The starting design is a 77-residue minibinder that rests two helices against a multi-ubiquitin domain-containing protein from Oceanidesulfovibrio. All structures and effects described here come from computational prediction, and none is measured.

Target sequence: MIVRYEPDGDEKVIPKPNTVQQLLNRLDERAGAVLVIREPSRPLDEDKRRLLTPDLHLRSDDIITLRRVTSRG

Starting design: PSPKEVREAINLIVELSEDAIEEFEKLKNSGRLSSIPRRRAILLLQKLKSFGLKHPDDPKIKKILEKINAALAYLMN

Structure prediction before any mutation:
């Protein structure tokens, strides 16, 4: 599975975990610190990016973008 | 992060929130808001609210948070 990081532009290819939470654990990311975004890869996705919650199952054709959310310092 | 990166993050949060609210409304209006889709909608909207609150001064964020809070009020009674 392909994982992209924004805004940095880094990519990783990892074995697909079953769930979004397992993906975050594998990448050592906290769910409260990143947006986990499913890139549109199917015609019925209507070219829309969608936010995933940690309980959702990942699919074999998923391309996931992690967007780090800045907080006020 | 640069001002451009912050604006891009804000725009993304707003777009994802509008899409989540639209999907919630489709489920509500079609009678498909059973226990599992309801719980998923609550979790999604709560997550978007938490990210939106990181940008409390932005007028687009303030507006979308009102919509999120209204949807959550409906979902949670």
């Amino acid at each position: 599975m392909i994982v992209r990081y924004e805004p940095d532009g880094d990519e990783k290819v990892i074995p697909k975990p079953n769930t979004v939470q397992q993906l975050l654990n594998r990448l050592d990311e906290r769910a409260g610190a990143v947006l986990v975004i499913r890139e549109p890869s199917r015609p019925l996705d209507e070219d829309k990016r969608r936010l995933l919650t940690p309980d959702l199952h990942l699919r074999s054709d998923d391309i996931i973008t992690l967007r780090r959310v800045t907080s006020r310092g | 992060p640069s001002p451009k990166e912050v604006r891009e993050a804000i725009n993304l949060i707003v777009e994802l929130s509008e899409d989540a609210i639209e999907e919630f409304e489709k489920l509500k209006n079609s009678g498909r808001l059973s226990s599992i889709p309801r719980r998923r909608a609550i979790l999604l909207l709560q997550k978007l609210k938490s990210f939106g609150l990181k940008h409390p001064d932005d007028p687009k964020i303030k507006k979308i948070l009102e919509k999120i809070n209204a949807a959550l009020a409906y979902l949670m009674n």

On binder helix 1, Leu12 and Leu16 cover a patch around target Ile37, and Glu22 pairs with target Lys48. On helix 2, Leu44 and Leu48 meet target Leu51, Arg40 pairs with target Asp55, and Lys47 hydrogen-bonds to the backbone of target Ala31. Each mutant is compared with its parent sequence, the best design up to that point.

## Phe51→Leu

Phe51→Leu leaves predicted affinity about the same. On helix 2, phenylalanine touches target Gly32, Val34, Leu35 and Val69, whereas leucine reaches only Leu35. The ring may contribute little, or new helix 1 contacts may offset its loss. The parent sequence is kept.

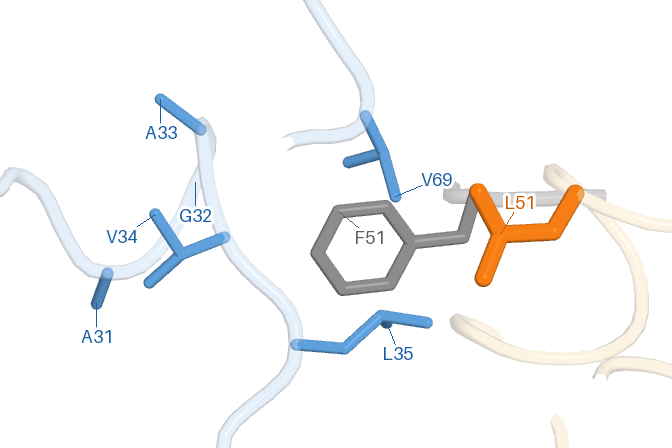
Phe51→Leu, with the old side chain in gray, the new one in orange, and target residues including Leu35 and Val69 in blue. In every panel, a dashed line is a polar contact in that particular model; only those that persist from model to model count as bonds in the text.

## Leu12→Ile

The Leu12→Ile mutant scores level with the parent sequence and is not adopted. Isoleucine stays against target Arg67 but gives up the strand residues Leu35 and Ile37, suggesting some latitude in the shape of an aliphatic side chain here.

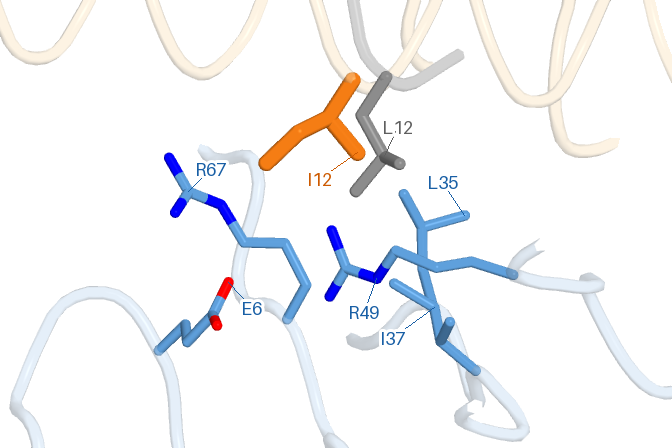
Leu12→Ile beside target Leu35, Ile37 and Arg67.

## Arg40→Val

Predicted affinity falls with Arg40→Val. Arginine forms a salt bridge with target Asp55 and leans on Leu56 in the same loop. The mutant cannot be placed reliably, but a short, uncharged valine presumably forfeits that pairing.

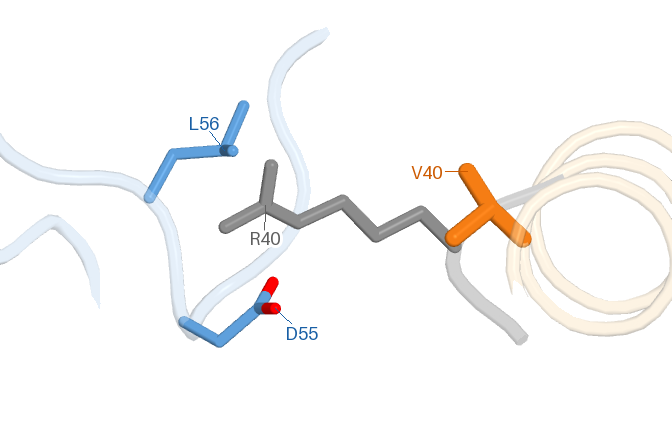
Arg40→Val with target Asp55 and Leu56.

## Glu22→Asp

Glu22→Asp makes no appreciable difference to predicted binding. The shorter acid loses the salt bridge to target Lys48 and finds no lasting partner, so this bridge appears dispensable. Glutamate stays.

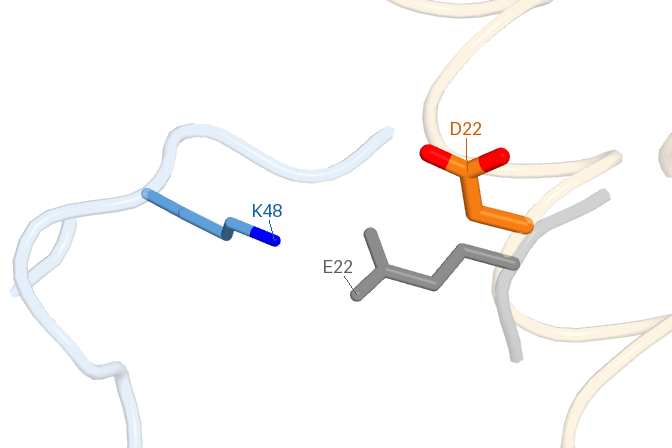
Glu22→Asp and target Lys48.

## Phe51→Glu

With Phe51→Glu, predicted affinity rises sharply, and the mutant becomes the parent sequence. Of the ring's contacts, glutamate keeps only target Val69, so packing does not explain the gain. A negative charge may suit a surface bearing target Arg67 and Arg68, although no salt bridge from it is modelled.

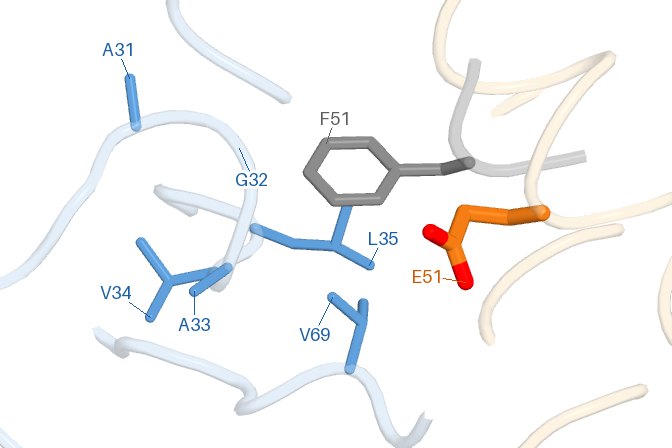
Phe51→Glu near target Gly32, Val34, Leu35 and Val69.

## Leu44→Gln

Leu44→Gln scores on a par with the new parent sequence and is set aside. Leucine lies against target Leu51 and Thr53. Glutamine loses the threonine but still touches target Leu51 and hydrogen-bonds to its backbone, which may compensate for reduced nonpolar contact.

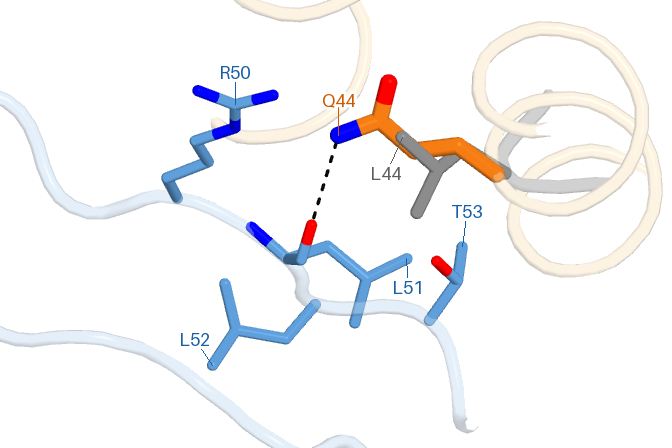
Leu44→Gln alongside target Leu51 and Thr53.

## Leu16→Tyr

Predicted affinity holds steady with Leu16→Tyr, and leucine is retained. Tyrosine keeps target Ile37 and Arg49 while exchanging Arg50 for Leu51. Elsewhere, binder Glu8 gains a salt bridge to target Arg67 while binder Glu22 and Arg40 lose theirs, so gains and losses plausibly cancel.

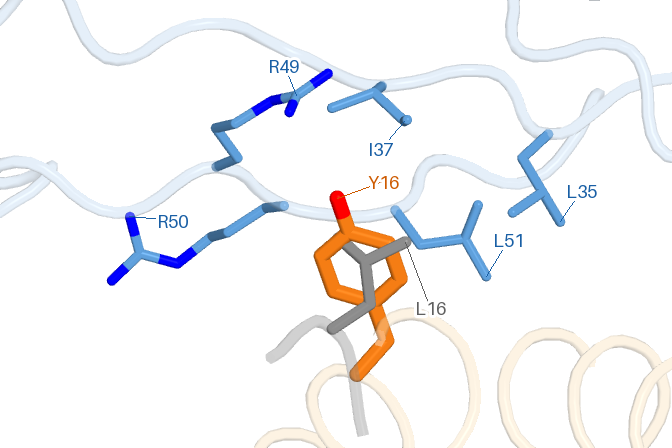
Leu16→Tyr among target Ile37, Arg49, Arg50 and Leu51.

## Leu12→Gln

The Leu12→Gln mutant is a poorer predicted binder. Glutamine still meets target Arg67 and adds a hydrogen bond to Arg49, but no longer reaches Ile37. Isoleucine lost that contact without penalty in the earlier background, so polarity is the likelier cause.

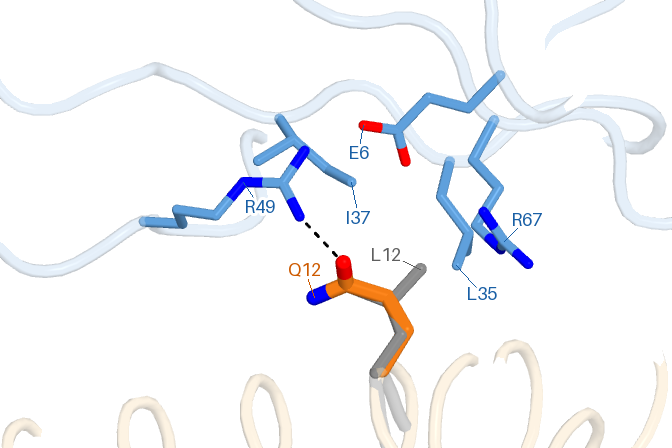
Leu12→Gln with target Ile37, Arg49 and Arg67.

## Leu48→Phe

Leu48→Phe scores far below the parent sequence. The original leucine sits against target Leu51, and the mutant yields no dependable binding arrangement. A rigid ring may be too bulky for the space between helix 2 and this loop.

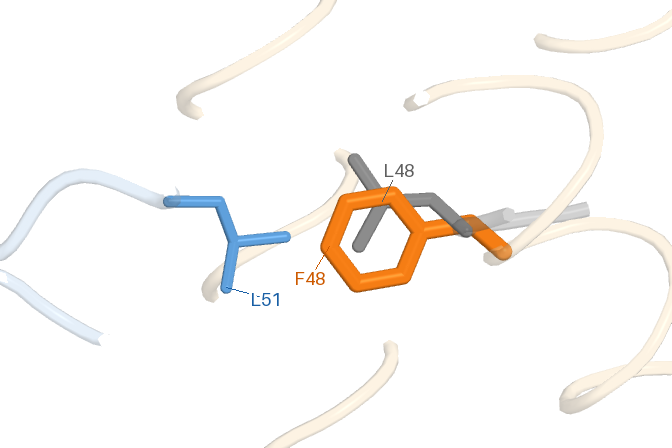
Leu48→Phe next to target Leu51.

## Ala9→Trp

Predicted affinity rises with Ala9→Trp, which is carried forward alongside binder Glu51. Alanine on helix 1 only grazes target Arg67, whereas tryptophan spreads across target Leu35, Arg67 and Val69. The broad indole probably covers nonpolar surface that alanine leaves open. Binder Asp19 also gains a salt bridge to target Arg50.

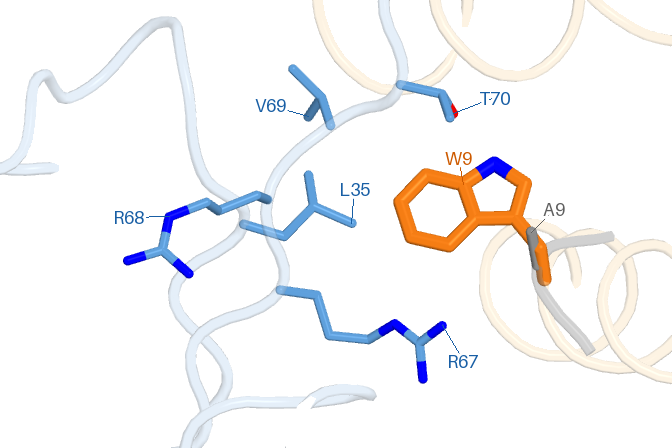
Ala9→Trp beside target Leu35, Arg67 and Val69.

## Glu51→Arg

Glu51→Arg gives a poorer predicted binder. Arginine keeps target Val69 and adds packing and a backbone hydrogen bond at Gly73, but the bridge from binder Asp19 to target Arg50 disappears. The result fits a preference for negative charge at this position.

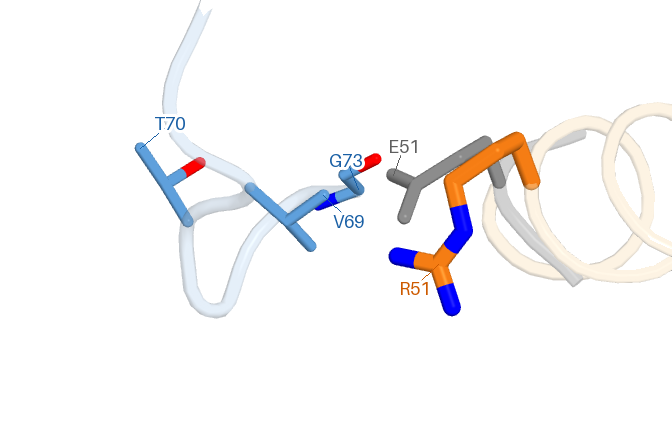
Glu51→Arg near target Val69, Thr70 and Gly73.

## Leu12→Tyr

With Leu12→Tyr, predicted affinity falls steeply. Leucine fits against target Ile37 and Arg67, but the mutant's placement is too uncertain to assign contacts. Together with the isoleucine and glutamine results, this suggests a site suited to a medium-sized, nonpolar side chain.

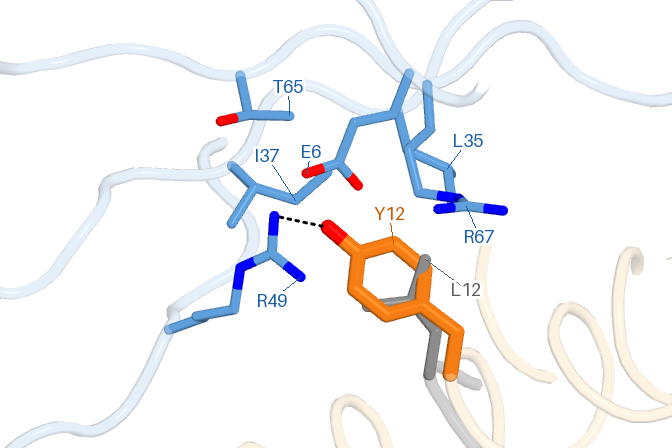
Leu12→Tyr among target Leu35, Ile37, Thr65 and Arg67.

## Leu16→Trp

The Leu16→Trp mutant scores below the parent sequence. Tryptophan hydrogen-bonds to the backbone of target Arg49, but the binder shifts: its Leu12 leaves target Ile37 and Arg67, and its Trp9 leaves target Val69. Since tyrosine is tolerated, the larger indole may exceed the available room.

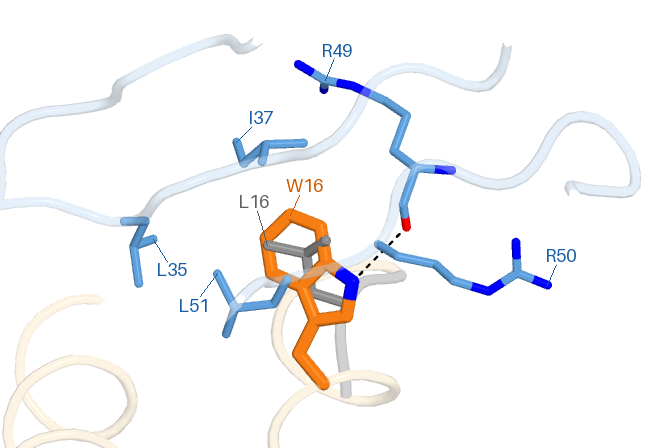
Leu16→Trp with target Ile37, Arg49 and Leu51.

## Leu43→Tyr

The Leu43→Tyr mutant is a better predicted binder and becomes the parent sequence. Leucine at this helix 2 position makes no consistent contact, while tyrosine reaches target Thr53 and Pro54. Aromatic rings pack well against proline, so the substitution likely extends the interface along this loop.

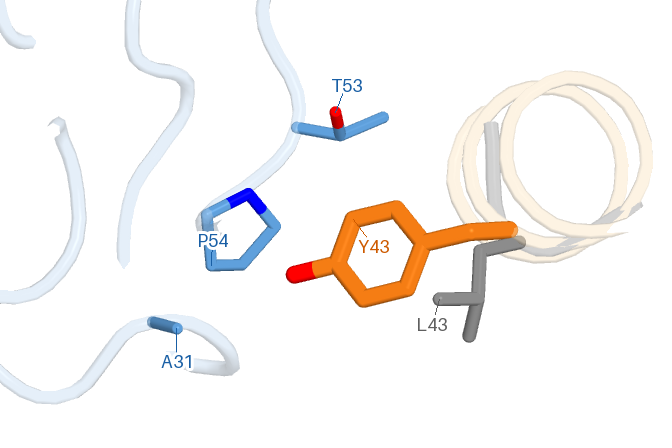
Leu43→Tyr alongside target Ala31, Thr53 and Pro54.

## Leu48→Tyr

Predicted affinity falls sharply with Leu48→Tyr. Tyrosine still touches target Leu51, yet binder Leu12 and Leu16 both lose target Ile37. As with phenylalanine, bulk is the probable cause, here apparently displacing helix 1.

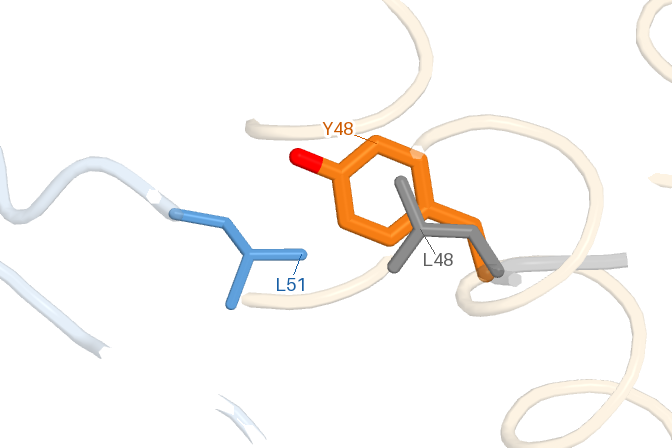
Leu48→Tyr and target Leu51.

## Leu44→Phe

Leu44→Phe makes a much poorer predicted binder. The ring adds target Leu52 to the existing contacts with Leu51 and Thr53, but binder Leu12 and Leu16 separate from target Ile37, and binder Asp19 loses its salt bridge. Given that glutamine is accepted, size or rigidity seems to matter more than polarity.

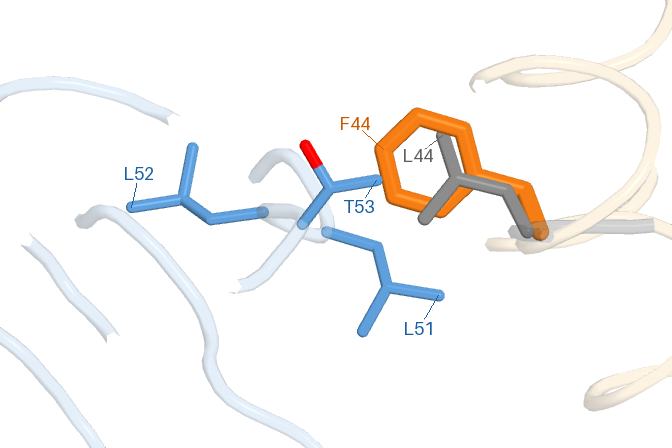
Leu44→Phe beside target Leu51, Leu52 and Thr53.

## The resulting design

The best design combines Ala9→Trp + Leu43→Tyr + Phe51→Glu. It scores far above the starting design, and its interface is predicted with confidence.

Final sequence: PSPKEVREWINLIVELSEDAIEEFEKLKNSGRLSSIPRRRAIYLLQKLKSEGLKHPDDPKIKKILEKINAALAYLMN

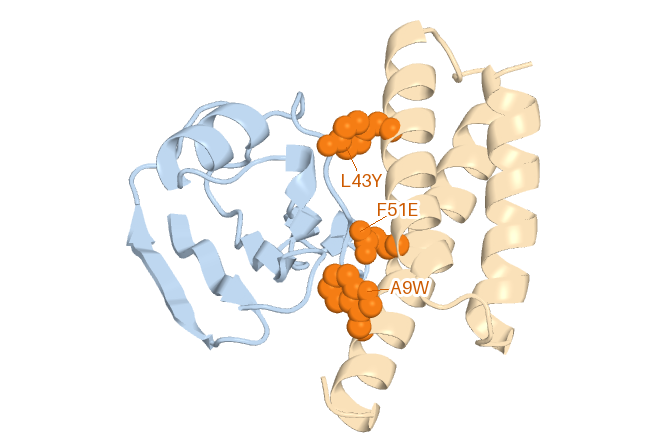
The final complex, with the target in pale blue, the binder in pale orange, and binder Trp9, Tyr43 and Glu51 as orange spheres.

The predictions favor a compact core of leucines at binder positions 12, 16, 44 and 48, set against target Ile37 and Leu51. Isoleucine at 12, tyrosine at 16 and glutamine at 44 are each tolerated without gain. Large aromatics help where the original side chain makes little contact: tryptophan at 9 over target Leu35, Arg67 and Val69, and tyrosine at 43 against target Thr53 and Pro54.

Around this core, the predictions favor glutamate at binder position 51 and arginine at 40, opposite target Asp55. In the final model, binder Asp19 and Glu23 also pair with target Arg50, and binder Lys47 bonds to the target backbone, though no substitution tests these residues. The binder substitutions to avoid are aromatic rings at 12, 44 and 48 above all, followed by glutamine at 12, tryptophan at 16, valine at 40 and arginine at 51.